Binder variants against a DUF2249 domain-containing protein

The target was a DUF2249 domain-containing protein from Betaproteobacteria: MRVIDARGLEPPEPFERVMEALSVMEPEGQVLLILNREPFPLYRVLRVNGYRHETKAFPDGRFEIVISQGTG

The starting minibinder was: QLVRESRATMERMGRALAIRDGIDPDALEVALVSLAALRDRDGRTYYILFLFSKDDPDPIAHFRFTDAEYRRLQ

Predicted starting complex, target first:
Amino acid sequence: MRVIDARGLEPPEPFERVMEALSVMEPEGQVLLILNREPFPLYRVLRVNGYRHETKAFPDGRFEIVISQGTG
Amino acid sequence: QLVRESRATMERMGRALAIRDGIDPDALEVALVSLAALRDRDGRTYYILFLFSKDDPDPIAHFRFTDAEYRRLQ
């Protein structure tokens, strides 16, 4: 699983890192994205491009987003 | 993969893609652009152009387009 800690990175770098990881992700692979906010626009991008995500919020304020290939 | 294109070329692509999708290209205050290439389930290359405003960490618009469109817009 590829881990992308994008906390503190400025745009467009978090999105670029996610897209690069997805471009080489194996069909059964996963990408973990770590941010200090919930990236709602990214969810739309993922959904329309055939990916799915699961998000967990943590007490320290971080969000962990696990991205995988959709079951389509 | 990130695609290397000039800022001017990506802005031209963004205007054309906005028009394709019925979005007024002059309504977007674009500070940053990024272009990625991905592969679909059939192995075909497609592209996503991301447009960012100055102070928003999230894209204000994105456009998926085909390899044929990419070649035409270069």

All structures and binding effects described here were computed, not measured.

Changing binder Pro57 to Gly was predicted to impair binding. This loop proline had rested against target Pro11 and Arg37, whereas the mutant could not be placed reliably. Glycine may have cost both packing surface and loop rigidity. The starting design remained the template, meaning the best design so far and the basis for the next mutant.

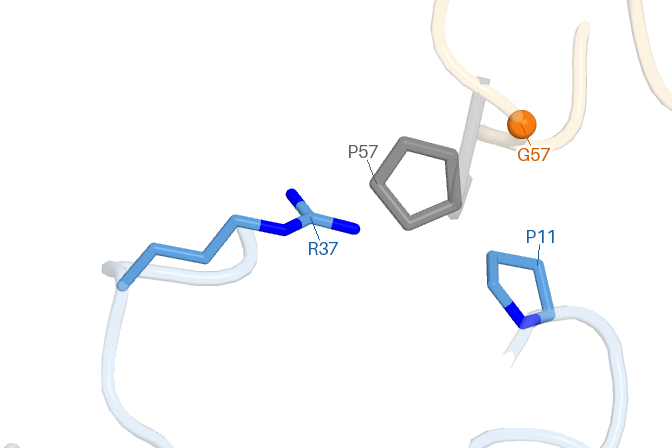
Pro57 to Gly, with the old side chain in gray, the new residue in orange, and target Pro11 and Arg37 in blue. In every panel, a dashed line is a polar contact in that particular model; the text follows the consensus of the predictions, so the two can differ.

With Leu2 to Ile and Tyr46 to Val, predicted affinity was much higher. Loop residue Ile2 still lay against target Glu16 and added a backbone hydrogen bond to target Glu20, while position 46, on the second strand, stayed marginal. Binder Leu32, Leu38 and Phe50 gained contacts with target Pro11, Asn49 and Phe15, respectively, suggesting a closer overall fit that neither edit could claim alone. Both entered the template.

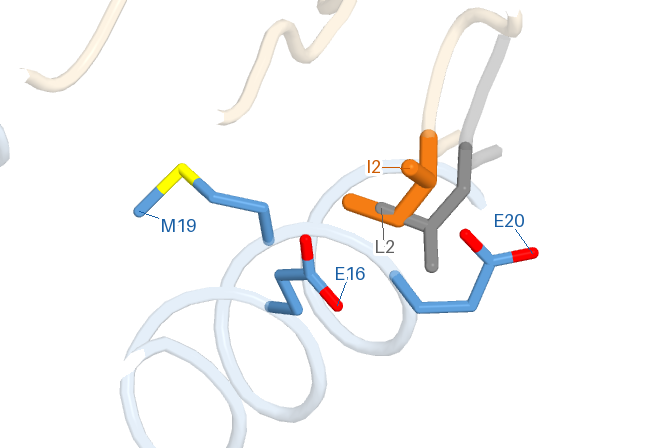
Leu2 to Ile beside target Glu16, Met19 and Glu20.

Gln1 to Met together with Ile2 to Val was predicted to be beneficial. Met1 kept the backbone hydrogen bond to target Ser23 and added a backbone-to-backbone bond with target Met19. Val2 preserved the isoleucine's contacts and also packed against target Glu20. The pair may have seated the binder's terminus better along the target helix, and both were carried forward.

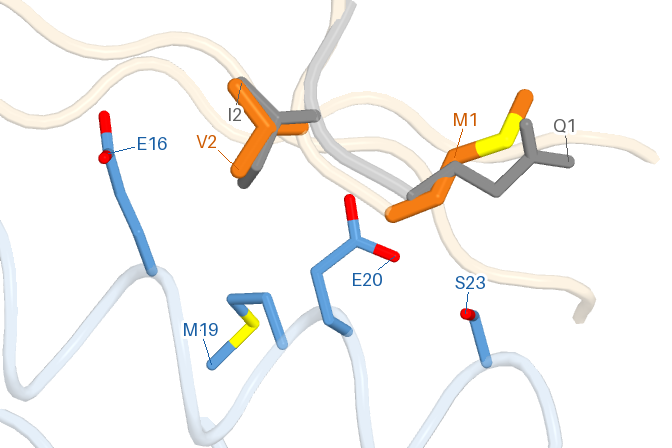
Gln1 to Met and Ile2 to Val, with target Glu16, Met19, Glu20 and Ser23.

Met1 to Val lowered predicted affinity. Valine held the backbone bond with target Met19 and touched target Glu20, but lost the hydrogen bond to target Ser23. Branching close to the backbone may have shifted the terminus. The template kept Met1.

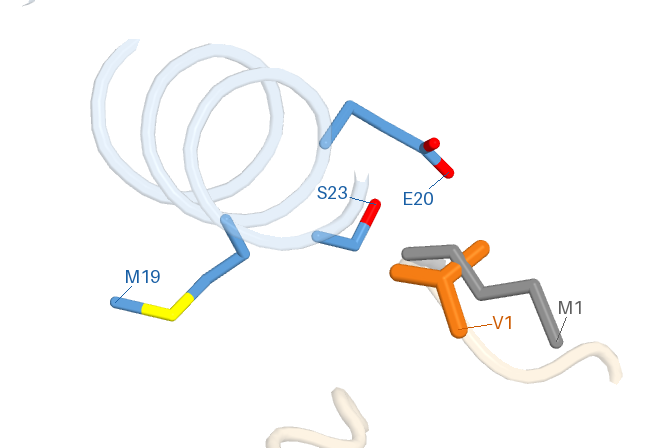
Met1 to Val near target Met19, Glu20 and Ser23.

Combining Lys54 to Glu with Pro57 to Gly was predicted to be strongly deleterious. Loop position 54 had no lasting target contact in either form. Pro57 had packed against target Arg37 and bonded to it through the backbone, whereas glycine only grazed that area. Binder Leu38 also lost target Leu22. This fitted the earlier glycine result, though the charge reversal may have contributed. Neither edit was kept.

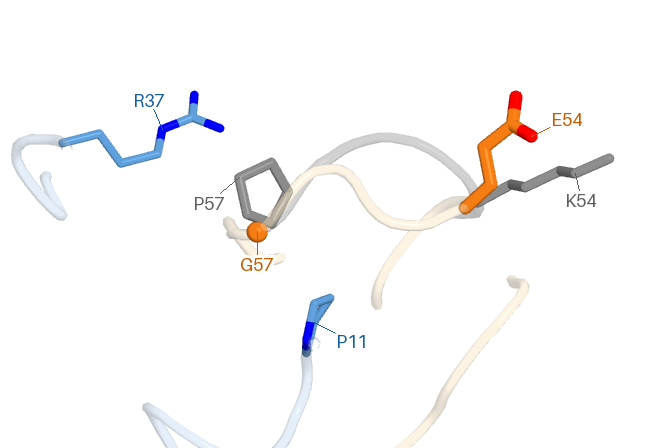
Lys54 to Glu and Pro57 to Gly, with target Pro11 and Arg37.

The mutant carrying Met1 to Glu and Ala36 to Val had much lower predicted affinity and was set aside. Glu1 lost the backbone bonds to target Met19 and Ser23, and its charge may have been unwelcome beside target Glu20. On the first strand, Val36 met target Met19 as alanine had, but binder Leu38 lost target Leu22. Repulsion, crowding or both could have been responsible.

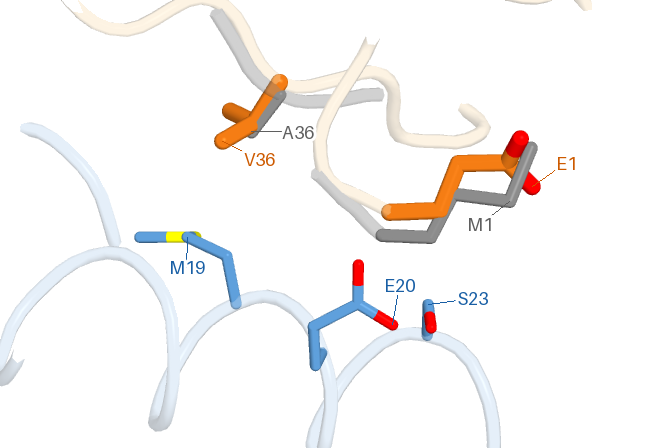
Met1 to Glu and Ala36 to Val beside target Met19, Glu20 and Ser23.

Ile48 to Asn plus Pro59 to Leu was predicted to be neutral, leaving the template unchanged. On the second strand, Asn48 turned a glancing contact into a hydrogen bond with target Asn49. In the loop, Leu59 covered target Phe15 and Pro41 as proline had. Binder Arg64 gained target Val48, but binder Pro57 traded target Arg37 for Pro11, and binder Met1 lost its bond with target Met19. Gains and losses may have cancelled.

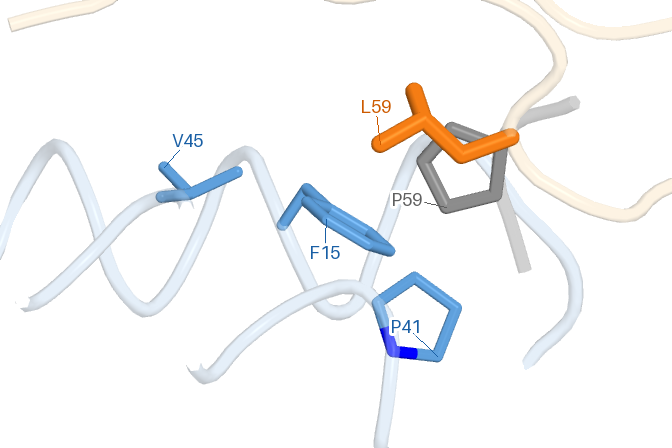
Pro59 to Leu with target Phe15, Pro41 and Val45.

Pairing Met1 to Gly with Pro57 to Gly was predicted to impair binding severely, and neither edit was retained. Gly1 still bonded to target Ser23 but no longer to Met19, while Gly57 gave up the hold on target Arg37. Added flexibility at both sites was a plausible cause, though their shares could not be separated.

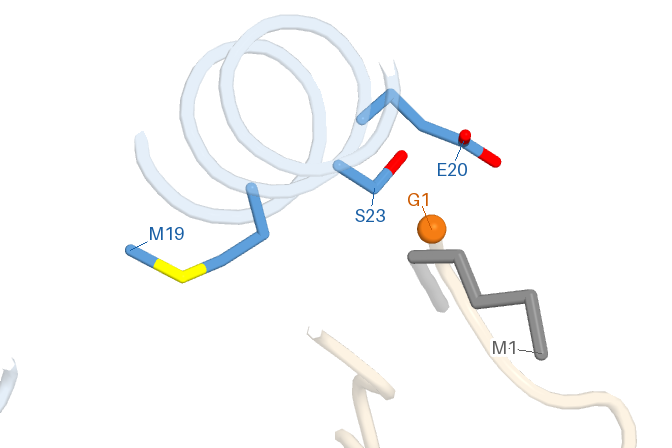
Met1 to Gly near target Met19, Glu20 and Ser23.

Leu32 to Trp was predicted to be highly damaging, so leucine stayed. From the first strand, leucine had touched target Pro11, and tryptophan reached Pro12 as well. The contacts did not explain the drop, a reminder that touching more of the target need not mean fitting better.

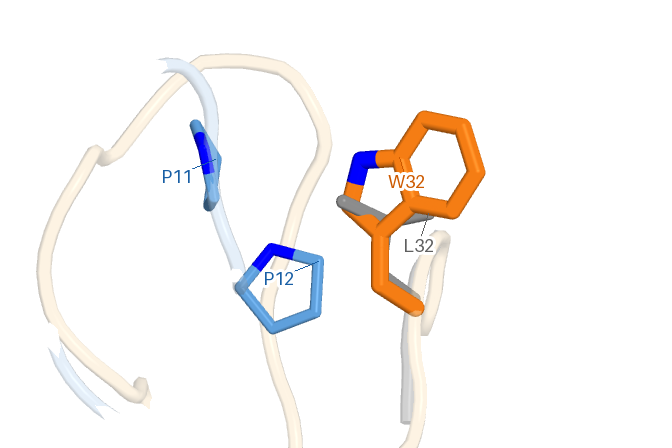
Leu32 to Trp beside target Pro11 and Pro12.

On its own, Ile48 to Asn was predicted to improve binding, and it joined the template. Where isoleucine had only skimmed the target, asparagine packed against target Met19 and hydrogen-bonded to target Asn49, a natural partner for another amide. Binder Arg64 gained packing and a hydrogen bond with target Val48, although binder Met1, Val2 and Pro59 each lost some contact. By comparison, Leu59 had apparently offset this benefit in the earlier pair.

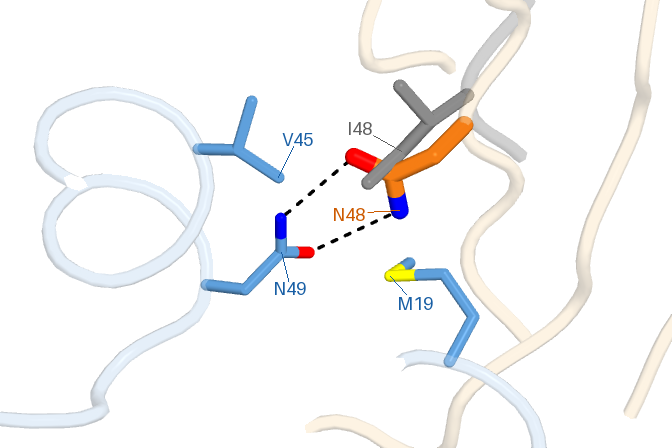
Ile48 to Asn with target Met19, Val45 and Asn49.

Predicted affinity was far lower for Leu38 to Glu with Asn48 to Glu, and both were dropped. Leu38, on the first strand, had nestled among target Met19, Leu22, Ser23 and Asn49, sharing Met19 and Asn49 with binder Asn48. Neither glutamate held a steady contact, and the binder docked differently. This partly hydrophobic patch probably could not repay the cost of burying charge.

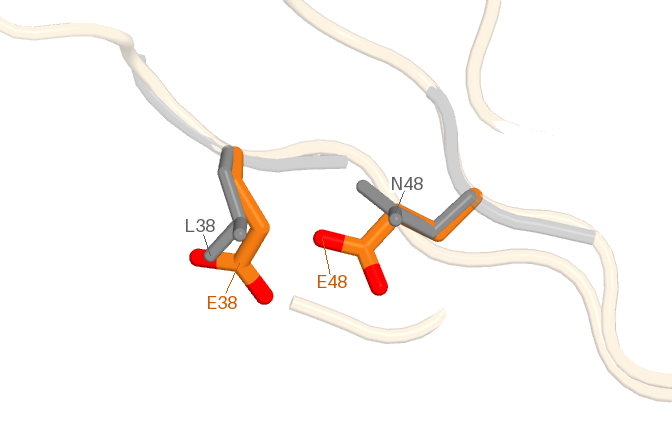
Leu38 to Glu and Asn48 to Glu, with the old binder overlaid on the new pose and no target residue near enough to draw.

Leu38 to His was predicted to be very deleterious, and the template kept leucine. Histidine retained target Leu22 and Ser23 and hydrogen-bonded to target Tyr51, but lost Met19 and Asn49. The binder's terminal backbone bonds disappeared too, as did Asn48's packing against target Met19. The new polar bond seemingly could not replace leucine's aliphatic fit.

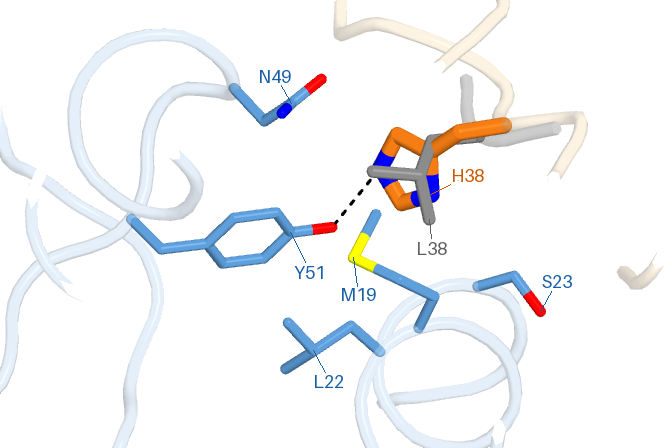
Leu38 to His among target Met19, Leu22, Ser23, Asn49 and Tyr51.

Together, Phe50 to Trp and Pro59 to Trp gave much lower predicted affinity and were not adopted. Phe50, on the second strand, had spanned target Phe15, Met19 and Val45, but tryptophan missed Val45. Trp59 lost the proline's contact with target Phe15. Binder Leu38 and Asn48 also came off target Met19, and binder Asp58 off target Pro41, as though the larger rings had wedged the surfaces apart.

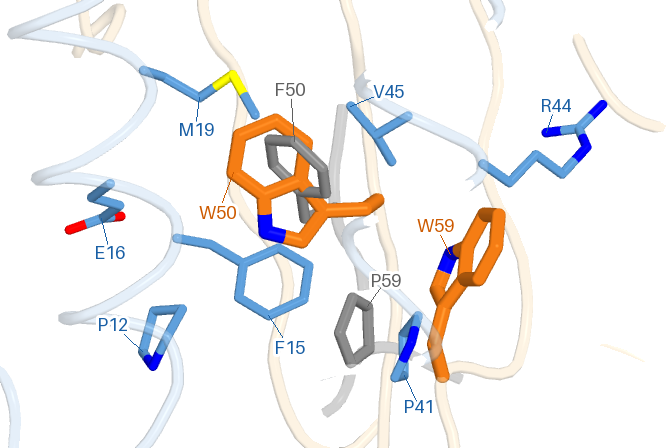
Phe50 to Trp and Pro59 to Trp, with target residues including Phe15, Met19, Pro41 and Val45.

Phe52 to Met with Arg64 to Trp was predicted to be damaging, so the template stood. On the second strand, Met52 kept target Pro12 and Phe15 but lost Pro11, perhaps because a flat ring covers adjacent prolines better. On the third, Trp64 kept contact with target Val48 and Asn49 but lacked arginine's bond to the Val48 backbone. Either loss could have mattered.

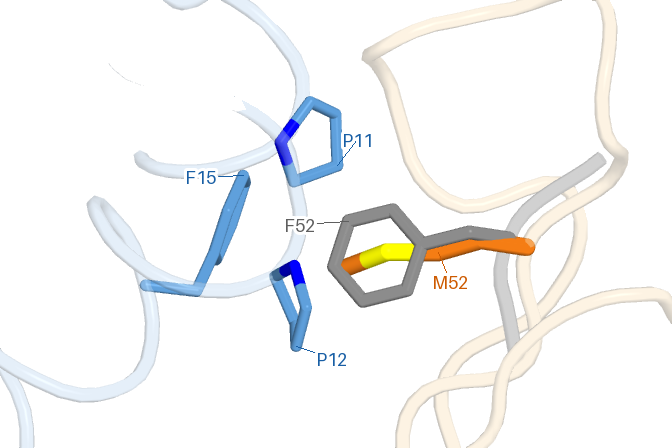
Phe52 to Met beside target Pro11, Pro12 and Phe15.

Ser34 to Asn was predicted to impair binding sharply and was discarded. Both versions of this first-strand residue hydrogen-bonded to target Glu16, but asparagine lost target Pro12, and binder Leu38 and Asn48 lost target Met19. The site appeared to need small size as well as polarity.

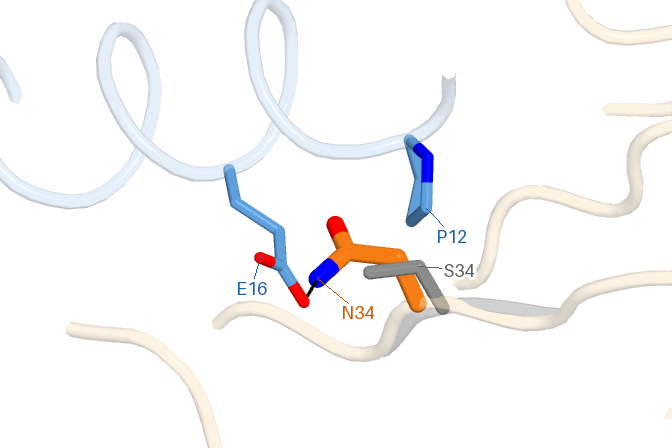
Ser34 to Asn with target Pro12 and Glu16.

For Val2 to Lys with Phe50 to Trp, predicted affinity was far lower, and neither edit was kept. Lys2 formed a salt bridge with target Glu16 but lost the backbone bond to target Glu20. Trp50 again missed target Val45, although binder Pro59 regained target Pro41. Two poor results cast suspicion on Trp50, but it was never tested alone.

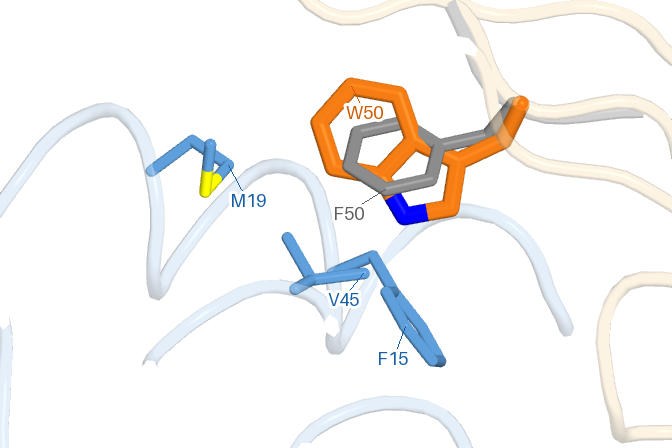
Phe50 to Trp near target Phe15, Met19 and Val45.

The best design overall differed from the start by Gln1 to Met, Leu2 to Val, Tyr46 to Val and Ile48 to Asn. Its predicted affinity was much higher than the start's, and its interface was modelled with confidence. Its sequence was: MVVRESRATMERMGRALAIRDGIDPDALEVALVSLAALRDRDGRTVYNLFLFSKDDPDPIAHFRFTDAEYRRLQ

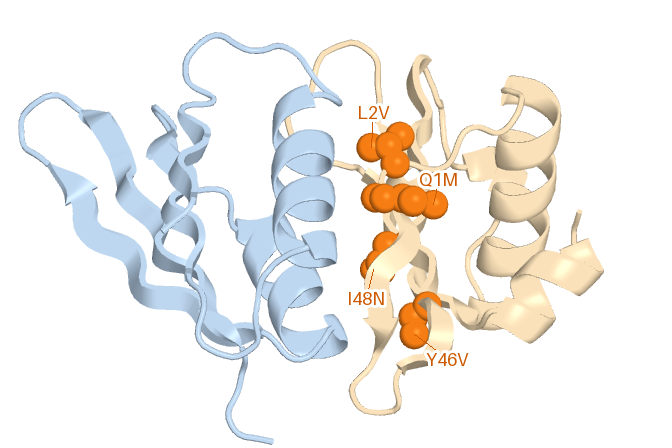
The whole final complex, with the target in pale blue, the binder in pale orange, and side chains that differ from the start as orange spheres.

Against this target, the predictions favored a closely fitted hydrophobic face. Binder Ala36, Leu38 and Phe50 covered target Met19 and its neighbors, while binder Leu32 and Phe52 covered the region around target Pro11, Pro12 and Phe15. Compact polar residues complemented them, with Ser34 bonding to target Glu16 and Asn48 to target Asn49.

Around that face, the favored arrangement had binder Met1 and Val2 offering backbone bonds to target Ser23 and Glu20, and a loop of Pro57, Asp58 and Pro59 meeting target Arg37, Pro41 and Phe15. Binder His62 and Arg64 hydrogen-bonded along the target helix from Arg44 to Asn49, though neither His62 nor the salt-bridging Asp58 was varied.

The predictions argued against glycine at binder position 57, valine at 1, histidine at 38, and extra bulk at 32 or 34. On the weaker evidence of paired edits, they also disfavored glutamate at 1, 38 or 48 and tryptophan at 50 or 59. In general, they favored a new polar contact only when the existing fit largely survived.